The target was an acyl carrier protein from Bacillota: MQEFFEIVRKILAEQLSRDESEITMESTFEELEADSIDIVEMIMALEDIYNLEFPEDDLEDYSNLGDLVKALYEYLQQVQK

The starting binder was a nanobody: EVQLVESGGGLVKPGGSLRLSCAASGFKFKISLMAWFRQAPGKEREFVSAIDFRGDTEYADSVKGRFTISRDNAKNSLYLQMNSLRAEDTAVYYCAAGKTYRLRRLGPEDVKYWGQGTLVTVSS

Here is the predicted structure of the unmutated complex.
Amino acid sequence: MQEFFEIVRKILAEQLSRDESEITMESTFEELEADSIDIVEMIMALEDIYNLEFPEDDLEDYSNLGDLVKALYEYLQQVQK
Amino acid sequence: EVQLVESGGGLVKPGGSLRLSCAASGFKFKISLMAWFRQAPGKEREFVSAIDFRGDTEYADSVKGRFTISRDNAKNSLYLQMNSLRAEDTAVYYCAAGKTYRLRRLGPEDVKYWGQGTLVTVSS
């Protein structure tokens, strides 16, 4: 989980041109000024890293980064078995 | 409620042109992988074209160079410009939204929302 969040933090910081320190599990996408395109771009970057596709509909609808990260991590753990 | 409503179908002579429209509502159109499928009488639905959120496009080989897919995110609308129409293009055309955001040729099982269809007839 912690290692996965560090990867997410780096991707999102680069995409939004922000310092990594501005991004936490408690961050909201509204606070980060991230729109649905930004969220989808992040998800697709993670898919490329892990060489898989996340199957959940409406992943861009999460308002809280931590909730999205948990959902993605749960799927990642499920398929790595 | 998700809706995809096609329009612009009709009767046209071979070599003619037609423009299809699809009005979308009830989902986040601007990030969606949008596509057109078609179904001729007695055949299965087949992929025609797709366009992703970046505006990148994919076409079935049979329509490449003749059909142009486009989108207008401000109007939540998808379009298909069909030129140089042939008799074999006769089909019901369906607007579709894909399950994934990634641009690819889709099968029907890769679609999460279907429109009702609009009939295109190419005949002398």

The site spanned helical target residues from Ser36 to Asp48 and Leu59 to Asp61, plus loop residues Glu53, Asp57 and Asp58. It mixed acidic side chains with hydrophobic Ile37, Val40, Ile43 and Met44. Numbering is sequential along each chain, with no antibody scheme. All structures and binding changes here were computed, not measured.

Each round made replacements in the best design so far, called the reference.

## Round 1: R104P

Arg104, in the binder's CDR3 loop, formed a salt bridge with target Glu53. R104P seemed to leave predicted affinity lower, so the reference stood. The variant could not be placed reliably on the target; lost charge or proline's backbone constraint may have been responsible.

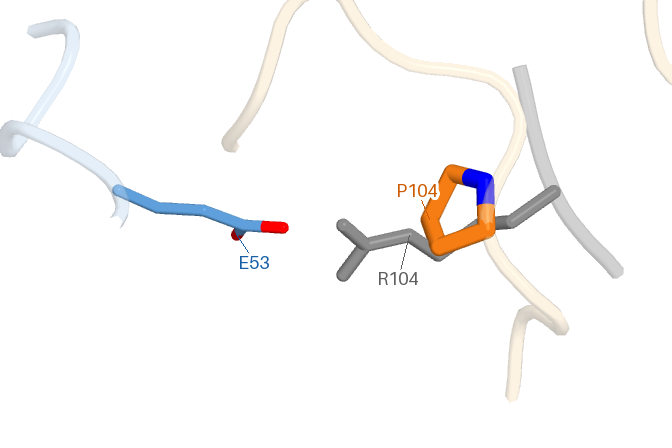
R104P beside target Glu53, with the old side chain gray, the new one orange and the target blue. In every panel, a dashed line is a polar contact in that particular model; the text counts only contacts that most of the models share.

## Round 2: R54W

The binder's Arg54, in CDR2, paired with target Glu41. R54W probably left the binder holding less tightly in the model, and was dropped. No dependable structure emerged, but bulky, neutral tryptophan could not have kept that salt bridge.

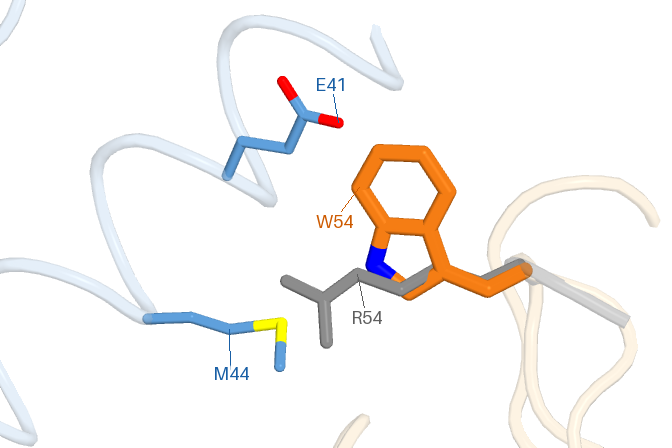
R54W with target Glu41 and Met44.

## Round 3: I31T, L33T, F53H and E58L

In CDR1, Ile31 lay against target Ser36, Ile37, Val40 and Glu60. In CDR2, Phe53 covered target Ile37, Val40, Glu41 and Met44. Binder Leu33 and Glu58 had no lasting contacts. Predicted binding under the four replacements was improved, and this became the reference.

Thr31 and His53 kept most of the packing and added hydrogen bonds to target Glu60 and Glu41, respectively. Thr33 and Leu58 remained unengaged. Elsewhere, binder Thr100 gained a hydrogen bond to target Glu53, while binder Lys28 and Tyr101 settled against target Asp61 and Ile43. Polar groups plausibly suited the nearby acids, though this round isolated no single replacement.

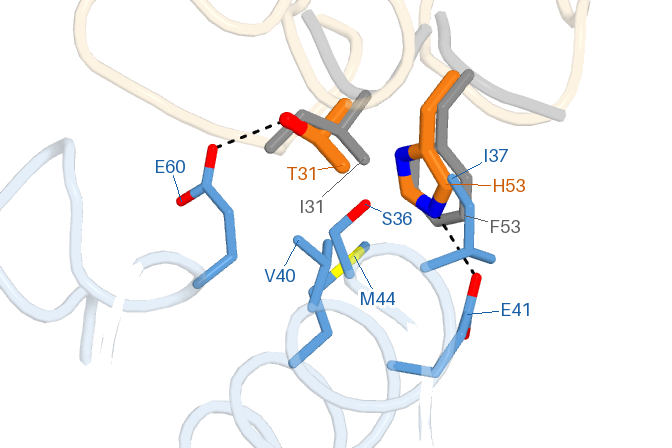
I31T and F53H with target Ser36, Ile37, Val40, Glu41, Met44 and Glu60.

## Round 4: R102F

CDR3's Arg102 formed salt bridges with target Glu47 and Asp48, rested on Met44 and Glu53, and hydrogen-bonded to Met44's backbone. The R102F variant was predicted to bind far less tightly than the reference, and was discarded. Phenylalanine kept only the Glu53 contact, suggesting that a ring could not substitute for a charged hydrogen-bond donor here.

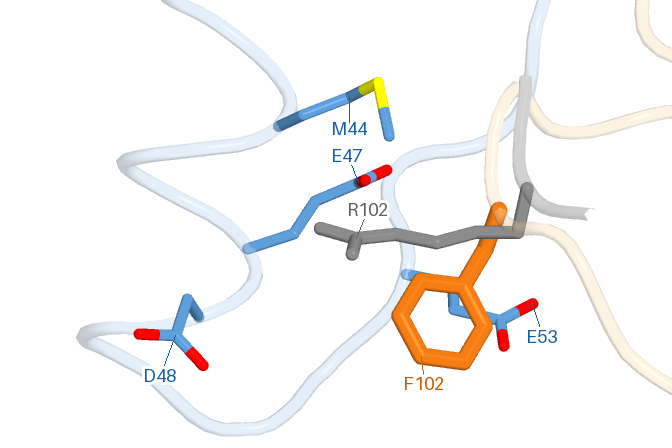
R102F with target Met44, Glu47, Asp48 and Glu53.

## Round 5: T31V

Binder Thr31 touched target Ser36, Ile37 and Val40 and hydrogen-bonded to Glu60. My read on the T31V prediction: probably no real difference in affinity. The reference kept threonine.

Similarly sized valine retained that packing without the hydrogen bond, and a few contacts elsewhere lapsed. The hydroxyl therefore looked dispensable.

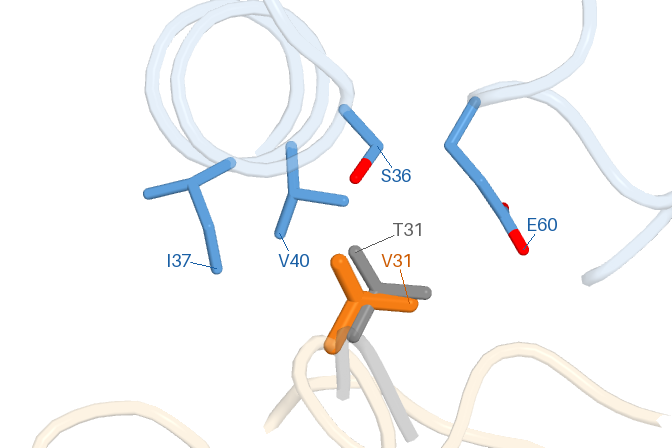
T31V with target Ser36, Ile37, Val40 and Glu60.

## Round 6: T31I, R54T, T100V and R104I

Binder Thr31 and Thr100 hydrogen-bonded to target Glu60 and Glu53, while binder Arg54 and Arg104 formed salt bridges with target Glu41 and Glu53. Applied together, the replacements were predicted to be highly detrimental to binding, and none was kept.

The complex was too uncertain to read. Removing two positive charges and two hydroxyls probably weakened the match to this acidic surface.

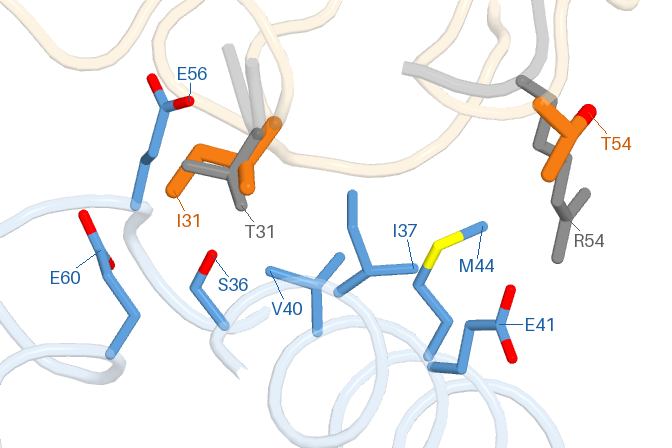
T31I and R54T with target residues including Ile37, Val40, Glu41 and Glu60.

## Round 7: K99R

CDR3's Lys99 only grazed target Asp57. K99R appeared to leave computed affinity higher, giving a new reference. The contacts did not explain it: Arg99 found no consistent partner, and binder Lys112 lost its salt bridge to target Asp57.

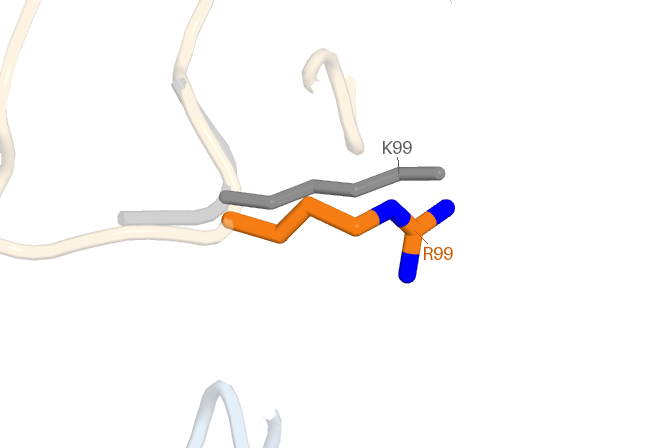
K99R, with no target residue near enough to draw.

## Round 8: T31I

Binder Thr31 still sat among target Ser36, Ile37, Val40 and Glu60, hydrogen-bonding to the last. T31I probably loosened binding, according to the model, so threonine stayed.

Isoleucine touched the same residues without the hydrogen bond, and binder Lys28 and His53 lost some packing. Valine had shared those losses at no apparent cost, so isoleucine's extra bulk was the likelier problem.

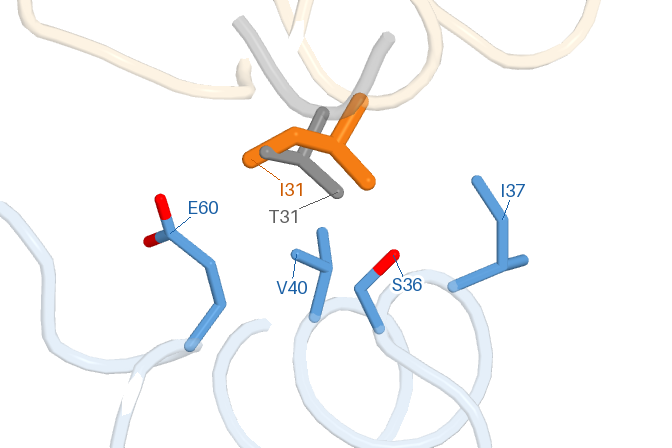
T31I with target Ser36, Ile37, Val40 and Glu60.

## Round 9: Y113N

Tyr113, in CDR3, made no sustained contact with the target. Modelled binding under Y113N was preserved, and the reference was unchanged. Asparagine was equally uninvolved, as might be expected outside the interface.

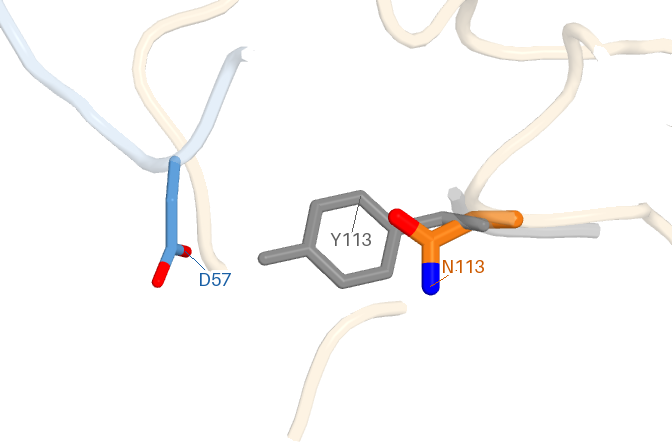
Y113N with target Asp57.

## Round 10: K28Y

CDR1's Lys28 lay against target Asp61 and formed a salt bridge with it. The K28Y variant was expected to bind much less tightly than the reference, and was set aside.

Tyrosine met target Ser36 and Glu60 instead, while binder Thr31 lost hold of target Ile37 and Glu60. Losing a charge pair and disturbing a neighbor likely outweighed a new hydrogen bond from binder Tyr101 to the target's Asp57 backbone.

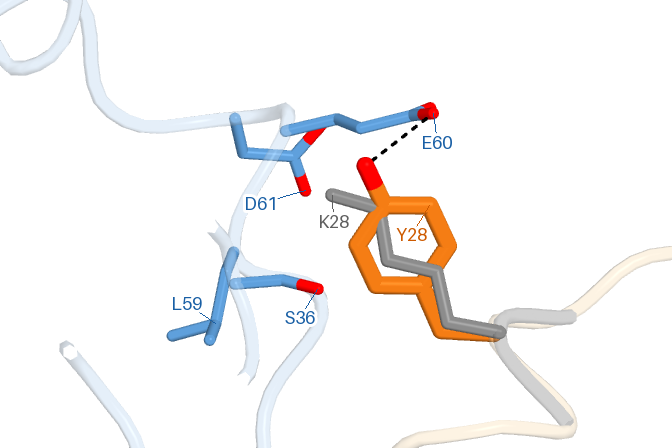
K28Y with target Ser36, Leu59, Glu60 and Asp61.

## Round 11: R102K

Binder Arg102 engaged target Met44, Glu47, Asp48 and Glu53. I read the prediction for R102K as a probable loss in affinity, and arginine stayed.

Lysine kept the Asp48 salt bridge and touched Glu47 and Glu53, but lost the Glu47 bridge and all contact with Met44. Charge alone seemed insufficient; arginine's broad guanidinium group can serve several partners at once.

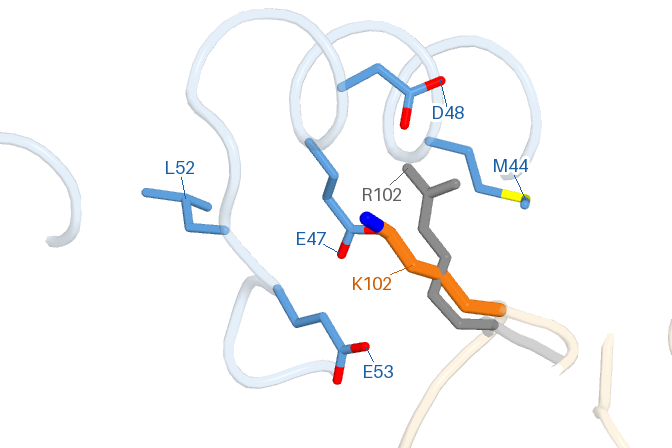
R102K with target Met44, Glu47, Asp48, Leu52 and Glu53.

## Round 12: Y101I

CDR3's Tyr101 lay across target Val40, Ile43, Met44 and Glu60, donating a hydrogen bond to Glu60. In this binder, Y101I was predicted to harm binding, and was not kept.

Isoleucine retained the hydrophobic partners but traded Glu60 for target Glu47 and Glu56, and binder Arg102 lost its packing against target Met44. Tyrosine probably fitted better because it could both cover the patch and bond to an acid.

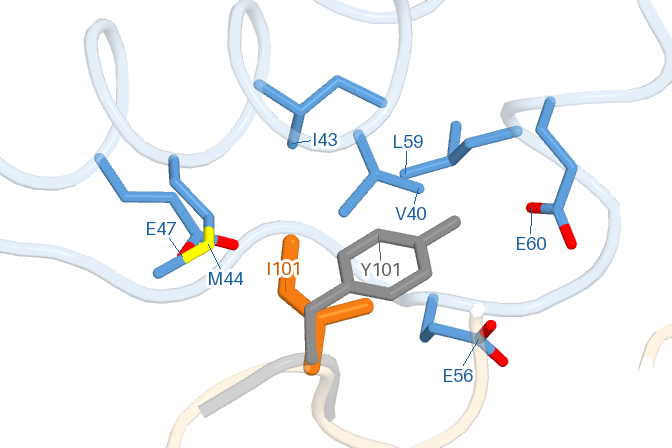
Y101I with target residues including Val40, Ile43, Met44 and Glu60.

## Round 13: K112N

Lys112, in CDR3, leaned on target Asp57. It seemed that K112N left predicted affinity lower, so lysine remained. Asparagine made a hydrogen bond to Asp57, which perhaps could not repay the loss of positive charge beside an acidic loop.

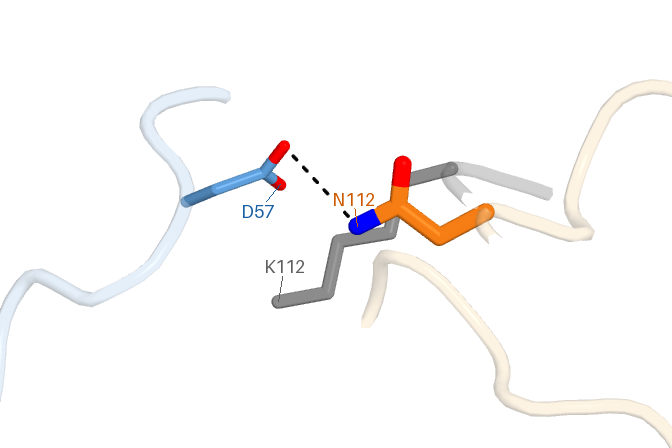
K112N with target Asp57.

## Round 14: R105P

CDR3's Arg105 had no regular partner on the target. In the model, R105P probably left the binder holding more tightly, and it entered the reference. Proline had no partner either, so the contacts offered no explanation. It may have steadied the loop in a useful shape.

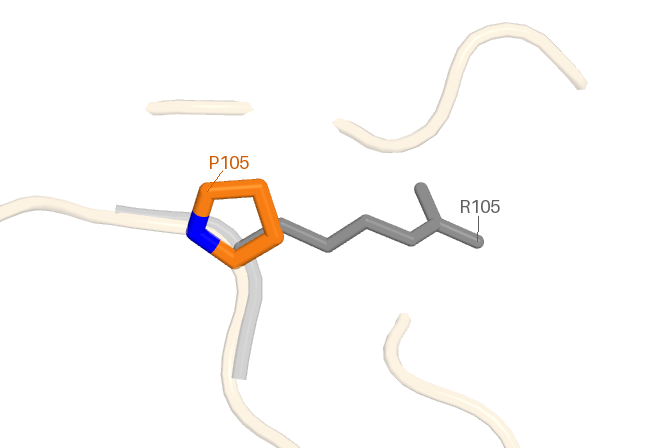
R105P, with no target residue within drawing range.

## Round 15: R99K

In the updated reference, binder Arg99 formed a salt bridge with target Asp57. Predicted binding under R99K was impaired, and arginine was retained. Lysine merely brushed Asp57, suggesting that arginine's longer reach mattered, in keeping with round 7's outcome.

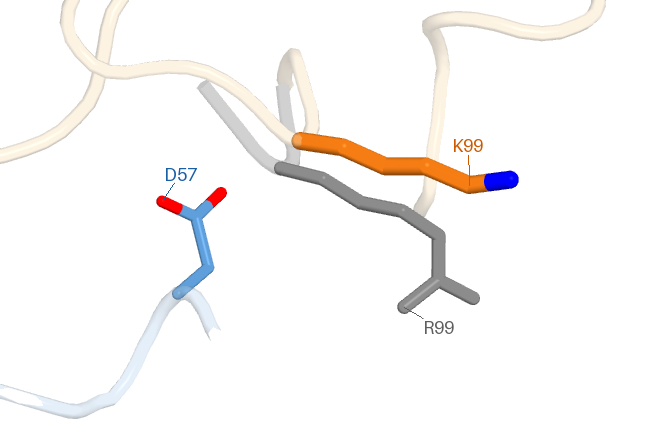
R99K with target Asp57.

## Round 16: T31I, T33L, H53F and R99K

These replacements restored four starting residues. Binder Thr31 and His53 hydrogen-bonded to target Glu60 and Glu41, binder Arg99 paired with target Asp57, and binder Thr33 had no stable contact. The variant was predicted to bind far less tightly than the reference, which stood.

Those polar links disappeared, and binder Tyr101 lost contact with target Ile43 and the Leu59 backbone. T31I and R99K had each been unfavorable alone, but the contributions of T33L and H53F remained unresolved.

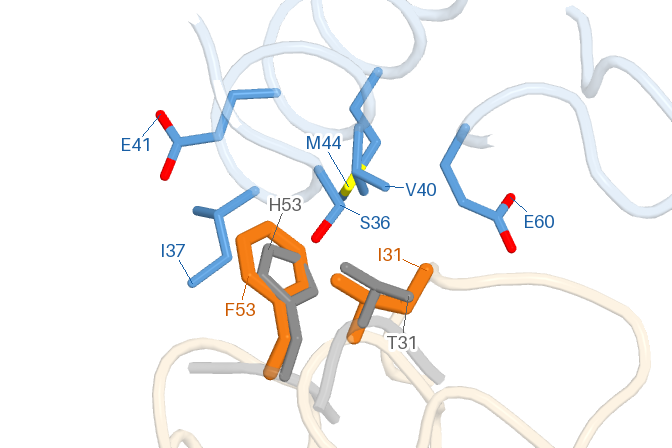
T31I and H53F with target Ser36, Ile37, Val40, Glu41, Met44 and Glu60.

## What the target wants

The best design came from round 14 and carried I31T, L33T, F53H, E58L, K99R and R105P. It was predicted to bind far better than the start, with a confidently modelled interface.

Its sequence was: EVQLVESGGGLVKPGGSLRLSCAASGFKFKTSTMAWFRQAPGKEREFVSAIDHRGDTLYADSVKGRFTISRDNAKNSLYLQMNSLRAEDTAVYYCAAGRTYRLRPLGPEDVKYWGQGTLVTVSS

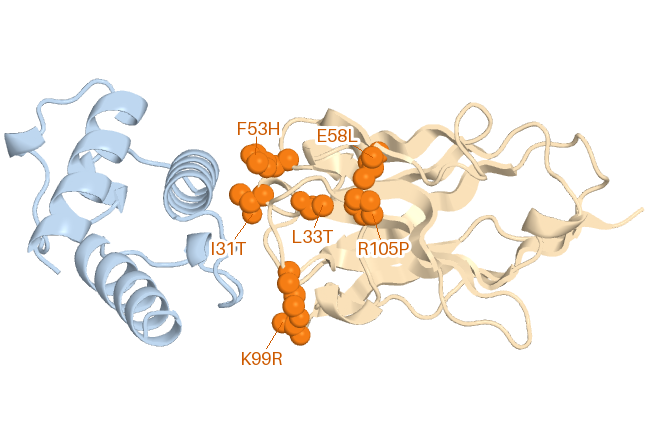
The final complex, with the target pale blue, the binder pale orange and side chains that differ from the start as orange spheres.

The predictions favored positive side chains facing the target's acids: binder Lys28 at target Asp61, Arg54 at Glu41, Arg99 at Asp57, Arg102 at Glu47 and Asp48, Arg104 at Glu53, and Lys112 at Asp58 in the final complex. Arginine was preferred over lysine at both 99 and 102.

Around the target's hydrophobic patch, they favored a small threonine or valine at binder position 31 and a tyrosine at 101. Binder His53 also combined packing with a hydrogen bond, and Thr100 bonded to target Glu53, though neither was tested alone. Proline was favored at binder position 105, away from direct contact, and position 113 tolerated asparagine.

They argued against isoleucine at binder positions 31 and 101, proline at 104, and neutral replacements for the contacting lysines and arginines, above all aromatic rings at 28 and 102.